# Shaping a minibinder to a hydrophobic patch and strand on a pyrophosphokinase

This site asks a binder to do two kinds of chemistry at once: cover aromatic and aliphatic side chains, and satisfy the polar backbone of a neighbouring strand, with charged residues close by. The target is 2-amino-4-hydroxy-6-hydroxymethyldihydropteridine pyrophosphokinase, a folate biosynthesis enzyme, from Jiulongibacter sediminis, and the binder is a 91-residue helical miniprotein. All structures and binding effects described here are computed, and none is measured.

Target sequence: MQQNPLTNKKHRAFLALGSNLGDRQKTLLQTVGLIERRIGQVSQKSSVIETPAWGVTDLPDYLNQVLEVYTELWPLDLIKTTLEIENELGRERKQKWGSRSIDIDILYFNDWHFSTPGLIIPHPFIAQRDFVLRPLCEIASDFEHPVLKQNNFSLFSGLKHEQ

Starting binder: NKMTVKEMKELYEEMAEEDPDFDAAAYLTDDEELEKIVEDLAKEKGGFSPELMMKAMKVMGALKDSNMDPDDRRRFLEELIEYLEEEIKER

This is the structural model for those sequences.
């Protein structure tokens, strides 16, 4: 098998999914299916956890899940594709006031670190979010944050001590 | 109406001399490999406008500590610059 290494290189990405409107479990399952078709192989899935909506008491609780995905997409195409999935599922559900039925965040992309307009890798709030770190620890506890130089288990442990 | 990496660096250095609040370090990199990539791409595209060169140098700075190997940095920098060029055209 002779392939151009730059065009066929598989990248390891972690994606965070959140859904708080409508049939949340169905939305997560549809999202995973679209990710497999348009982005790449979903190699690991965390369990689904339920968390309170961030900063707003009147919104429904979130269902959250983290995925490990292997993809040939590069970061700009990855973010473009996740935004297209969000828009597609949001339009299909006929959101009244612009609420999204699915949020897809890119947590890590390889061990890369960069901050550009429209995309920051790794995600800037990983270390502050229980609903990210808890499912991330199920599938990637030993994975090292490329900036903080701590694995997800250590980050999660640090977050709990701040409470 | 075209600007090179060298000319932009000289402009940033002049701005830093004239304005003590200007943070030239945010825009100036010592990574000659990344600078050569930007210059080569500018030549291939017939030169960069001052705005595109300014944005390219900012992105170049963002990639210097990225953990990417040289080939990955080259490809991603090229994709970022194409994105910036399209963004500028759409305004």
């Amino acid at each position: 098998m002779q392939q151009n290494p730059l065009t066929n290189k598989k990248h390891r990405a972690f994606l965070a999914l959140g859904s708080n409107l409508g049939d949340r479990q169905k939305t997560l399952l549809q999202t995973v299916g679209l990710i497999e078709r348009r982005i790449g192989q979903v190699s690991q899935k965390s369990s689904v956890i339920e968390t309170p909506a961030w900063g707003v008491t009147d919104l429904p609780d979130y269902l959250n899940q983290v995925l490990e995905v292997y993809t040939e997409l590069w970061p700009l195409d990855l973010i473009k594709t996740t935004l297209e999935i969000e828009n597609e599922l949001g339009r299909e559900r006929k959101q009244k006031w612009g609420s999204r039925s699915i949020d897809i965040d890119i947590l890590y992309f390889n061990d890369w670190h960069f901050s550009t307009p429209g995309l920051i890798i790794p995600h800037p709030f990983i270390a502050q979010r229980d609903f990210v770190l808890r499912p991330l620890c199920e599938i990637a506890s030993d994975f090292e944050h490329p900036v903080l130089k701590q694995n997800n288990f250590s980050l999660f442990s640090g977050l709990k001590h701040e409470q | 109406n075209k600007m090179t990496v060298k000319e932009m660096k000289e402009l940033y250095e002049e701005m830093a001399e004239e304005d003590p609040d200007f943070d030239a370090a945010a825009y100036l990199t010592d990574d000659e490999e990344l600078e050569k990539i930007v210059e080569d791409l500018a030549k291939e595209k017939g030169g960069f406008s001052p705005e595109l060169m300014m944005k390219a140098m900012k992105v170049m700075g963002a990639l210097k500590d990225s953990n990417m190997d040289p080939d990955d940095r080259r490809r991603f920098l090229e994709e970022l610059i194409e994105y910036l060029e399209e963004e500028i055209k759409e305004r």

At the outset, the binder's helix 4 lies across target Trp74, Pro75 and Leu76. The end of helix 3 and the following loop run beside target Asp111 to Phe114. Each mutant is compared with its parent, the best design so far.

## The start of helix 4

D71E+D72E ranks about level with the parent. Binder position 71 has no stable contact either way. Glu72, like the aspartate it replaces, forms a salt bridge with target Lys9 and rests against Trp74 and Trp112, so there seems to be room for a longer acid. The starting design stays.

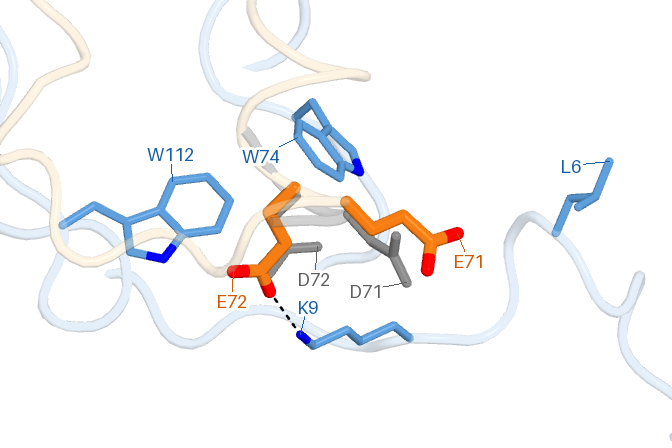
D71E+D72E near target Lys9, Trp74 and Trp112, with old side chains gray, new ones orange and target residues blue. Throughout, dashed lines are the polar contacts of just the one model drawn; the text goes by what most predictions agree on, which may be fewer bonds.

D72N+R75E is a much poorer predicted binder. Both new side chains still touch target Trp74, but neutral Asn72 loses the salt bridge to Lys9. Binder Leu63 also leaves target Phe114, and binder Glu79 comes close to the like charge of target Asp77. Glutamate at 75 may suit the electron-rich indole less than arginine does, though the two replacements cannot be separated.

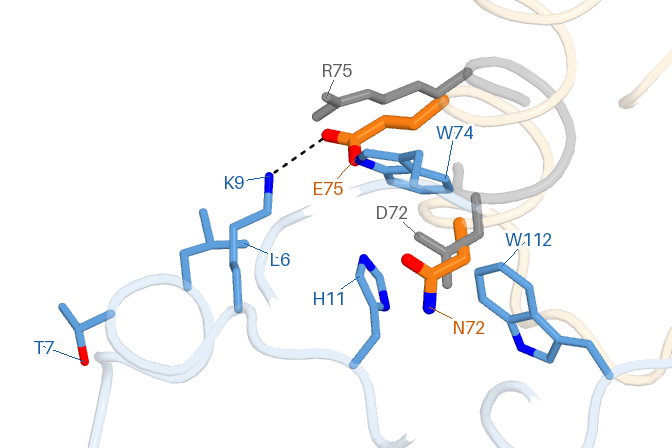
D72N+R75E beside target Lys9, Trp74 and Trp112.

## The strand and the helix 4 face

A62S+E87L is predicted to bind more tightly and becomes the parent. In helix 3, Ala62 only grazed the target strand, whereas Ser62 sits against Ser115 and hydrogen-bonds to its backbone. In helix 4, Glu87 had no steady partner, while Leu87 covers target Pro117. Binder Val59 and Phe76 also reach target Thr116, although Leu63 loses Phe114 and Glu79 approaches Asp77. Either the hydrogen bond or the added nonpolar contact could account for the gain.

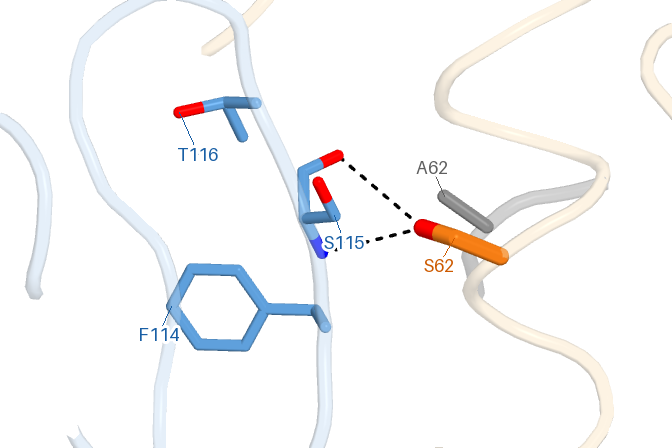
A62S beside target Phe114, Ser115 and Thr116.

E79R+L80K ranks far lower. Arg79 turns the like-charge pairing with target Asp77 into a salt bridge and touches Trp74. Lys80, however, keeps only target Leu76, where leucine also reached Thr116. The binder also loses the Ser62 hydrogen bond, Val59's contact with Thr116 and Leu84's with Pro117. A charge beside Leu76 may be costly enough to disturb the fit along the strand.

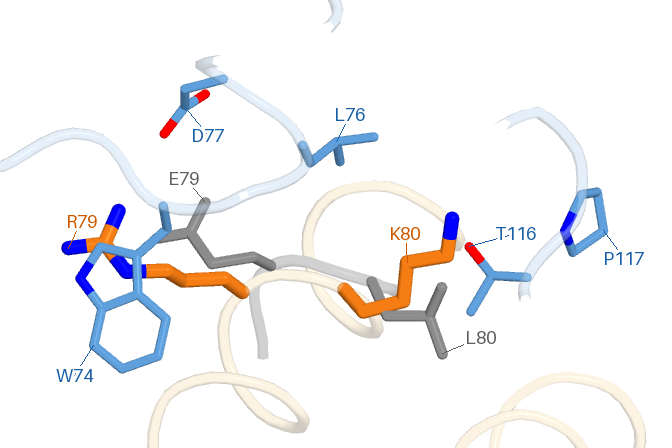
E79R+L80K with target Trp74, Leu76, Asp77 and Thr116.

## The tryptophan patch and outlying positions

N67H+D72W+R75L+F76W is expected to reduce affinity sharply. In the parent, Asn67 hydrogen-bonds to the backbone of target Asp111, Asp72 pairs with Lys9, Arg75 lies on Trp74, and Phe76 nestles among Trp74, Pro75, Phe114 and Thr116. The mutant cannot be placed reliably, so its contacts are unknown. The added tryptophans might crowd this patch.

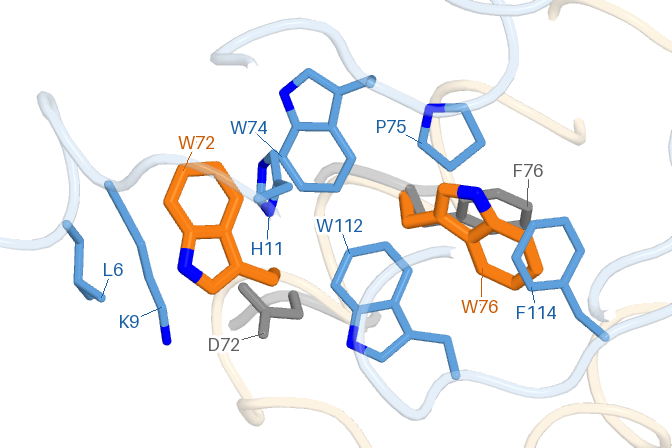
D72W and F76W near target Trp74, Pro75, Trp112 and Phe114.

K45R+D71E leaves predicted binding essentially unchanged, and the parent is kept. Both replacements preserve charge, and neither position holds on to the target before or after. Binder Ser62 gains contact with target Phe114 and binder Asp69 a salt bridge with Lys9, without evident benefit.

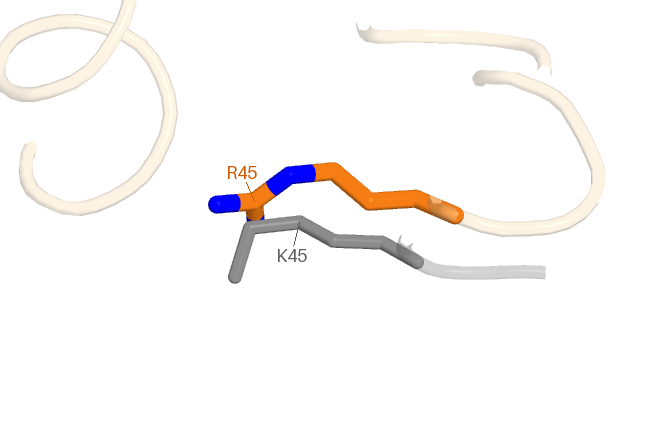
K45R, with no target residue near enough to draw.

## Around target Leu76, Phe114 and Thr116

N1Q+G61A+L80A is a better predicted binder and is carried forward. Positions 1 and 61 remain without steady target contact. Ala80 merely brushes target Leu76, where leucine met both Leu76 and Thr116, yet binder Tyr83 now reaches Pro117 and Ser62 meets Phe114. The smaller side chain may let the helices settle closer, or alanine at 61 may stabilize helix 3 better than glycine.

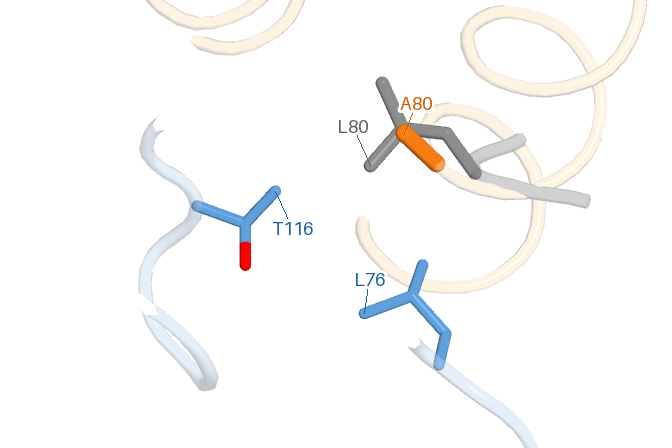
L80A facing target Leu76 and Thr116.

V59Q+D72M+R75Q is predicted to bind far more weakly, with no dependable docked structure. The parent's Val59 touches target Thr116, Arg75 covers Trp74, and Asp72 lies against Trp74 and Trp112. Asp72 has no steady salt bridge to Lys9 in this parent, so losing that pair is not a ready explanation. Which replacement does the damage is unresolved.

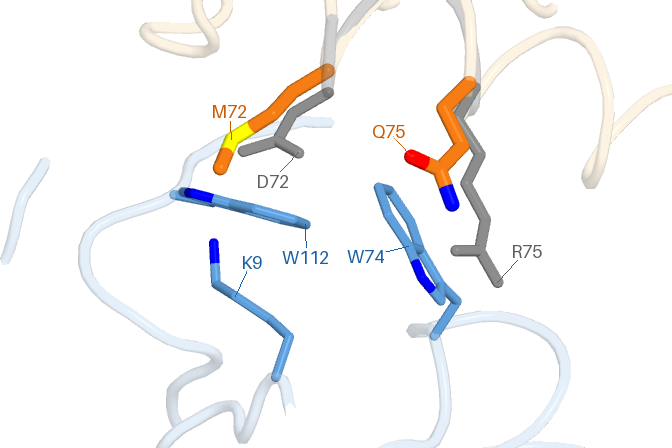
D72M and R75Q near target Lys9, Trp74 and Trp112.

V59I+M68L+F76Y ranks much lower. In the binder's loop, Leu68 keeps methionine's contacts with target Trp112 and Phe114, but Ile59 only skims Thr116 and Pro117. Tyr76 retains Trp74 and Phe114, trades Pro75 for Leu76, and hydrogen-bonds to Thr116. Binder Tyr83 and Leu87 both come off Pro117, suggesting that helix 4 shifts at a cost the new hydrogen bond does not repay.

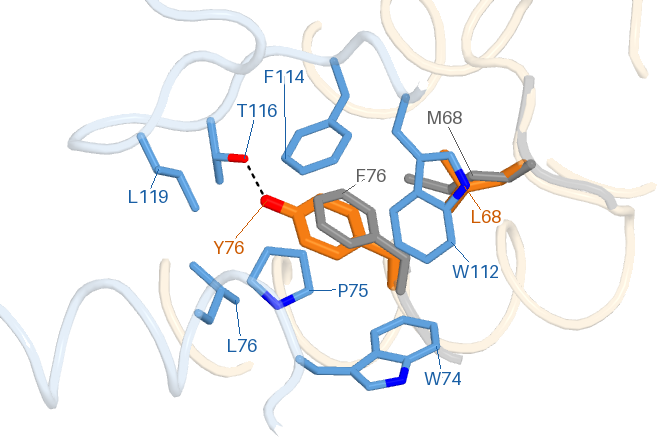
M68L and F76Y among target Trp74, Leu76, Trp112, Phe114 and Thr116.

With D30E+S62F, predicted affinity falls steeply. Binder position 30 has no steady target contact with either acid, which points toward position 62. Phenylalanine there spreads over target His113, Phe114 and Ser115, but cannot make serine's hydrogen bond to the Ser115 backbone. Broader nonpolar contact appears to be a poor exchange for a small polar partner.

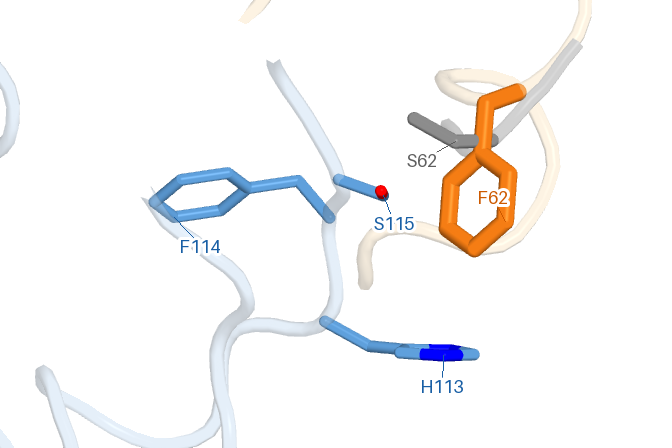
S62F against target His113, Phe114 and Ser115.

R75A+F76M is a poorer predicted binder. Ala75 still touches target Trp74, and Met76 keeps Trp74, Pro75 and Phe114 while exchanging Thr116 for Leu76. Binder Asp72 regains its salt bridge with Lys9, but Tyr83 and Leu87 again lose Pro117. As with the tyrosine mutant, this suggests that Phe76 helps position the rest of helix 4.

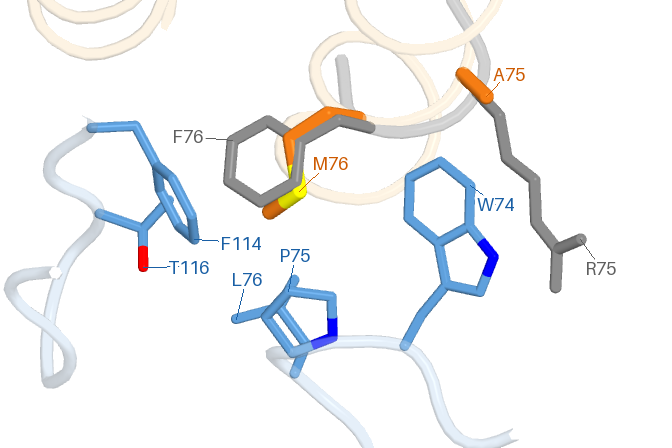
R75A+F76M with target Trp74, Pro75, Leu76, Phe114 and Thr116.

## Helix 3, the adjoining loop and their surroundings

L28A+E39D+L63M+R73K is expected to enhance affinity and becomes the new parent. Binder positions 28, 39 and 73 have no stable target contact before or after, and Met63 grazes target His113 and Phe114 just as leucine did. The contacts do not explain the improvement.

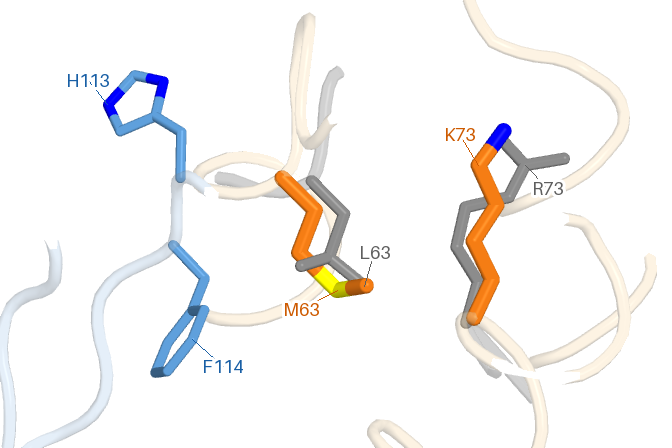
L63M and R73K, shown with target His113 and Phe114.

S62T+M63N+K64M+E79Y ranks far below the parent and yields no trustworthy binding geometry. In the parent, Ser62 hydrogen-bonds to the target's Ser115 backbone, Met63 brushes the strand, and Lys64 uses its own backbone to bond to His113. Glu79 touches target Trp74 near Asp77. Threonine keeps a hydroxyl, but its branch may fit poorly against the strand; the other replacements could equally be responsible.

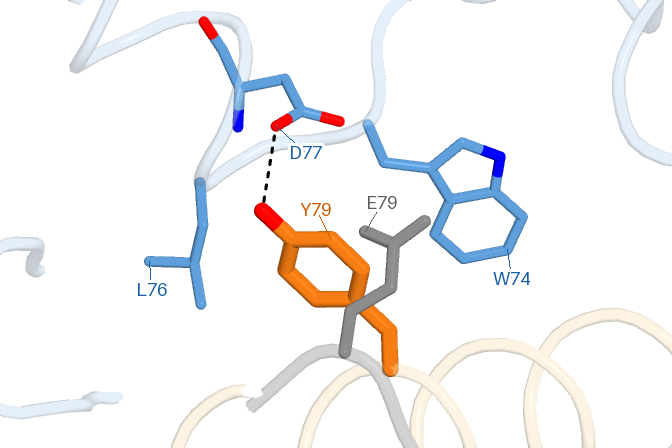
E79Y near target Trp74, Leu76 and Asp77.

D65F+R75N+Y83F is predicted to bind much more weakly. Phe65 makes only the glancing contact with target His113 that aspartate made, so its ring probably stays largely exposed. Asn75 still meets Trp74, though with a shorter, uncharged side chain. Phe83 retains target Leu76 but loses the contact tyrosine had with Pro117. Any of these could contribute.

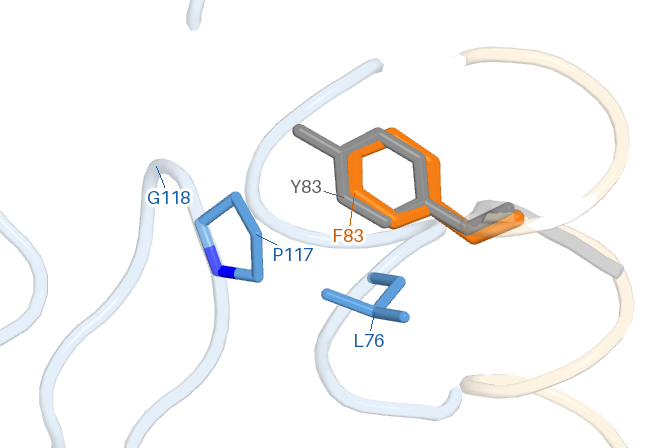
Y83F beside target Leu76, Pro117 and Gly118.

S62W+S66F is a far poorer predicted binder, and its position on the target is uncertain. In the parent both serines hold the target strand, Ser62 bonding to the Ser115 backbone and Ser66 pairing backbone to backbone with His113. Tryptophan removes the hydroxyl at 62, and large rings here probably obstruct the close approach these bonds require.

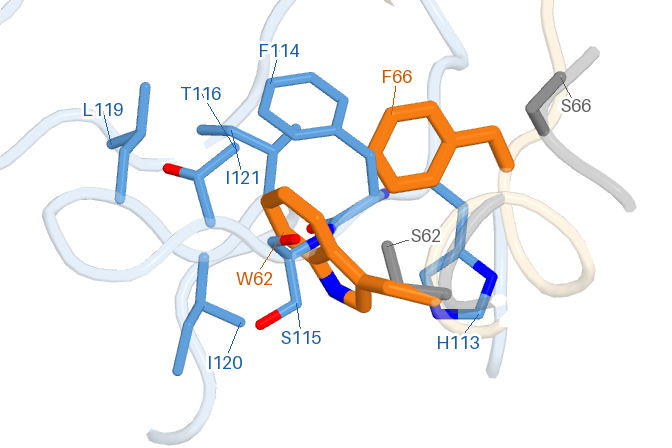
S62W+S66F laid onto the parent's pose, with target His113, Phe114, Ser115 and Thr116.

## The assembled interface

The best design carries N1Q+L28A+E39D+G61A+A62S+L63M+R73K+L80A+E87L. It ranks far higher than the starting binder, and its interface is predicted with confidence.

Final binder: QKMTVKEMKELYEEMAEEDPDFDAAAYATDDEELEKIVDDLAKEKGGFSPELMMKAMKVMASMKDSNMDPDDKRRFLEEAIEYLEELIKER

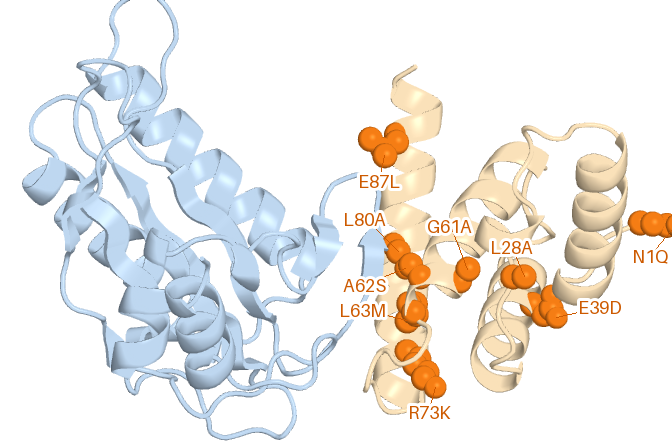
The final complex, with the target pale blue, the binder pale orange and side chains that differ from the start as orange spheres.

Along the target strand, the predictions favor close polar contact. That means a small hydroxyl at binder 62 for the Ser115 backbone, main-chain hydrogen bonds from Lys64 and Ser66 to His113, and Asn67 for the Asp111 backbone. Binder Val59 supports this arrangement at Thr116.

Over the hydrophobic patch, they favor binder Phe76 at the centre, Met68 against target Trp112 and Phe114, and an acid at 72 with Arg75 beside Trp74. Farther along helix 4, they favor a small residue at 80, Tyr83 over target Leu76 and Pro117, and leucines at 84 and 87 against Pro117. Most of these preferences are inferred from combined replacements.

The predictions argue against bulky rings at binder 62, lysine at 80, and changes that pull helix 4 off Pro117. In these models, an extra salt bridge or hydrogen bond does not rescue a mutant that loses its fit against that proline.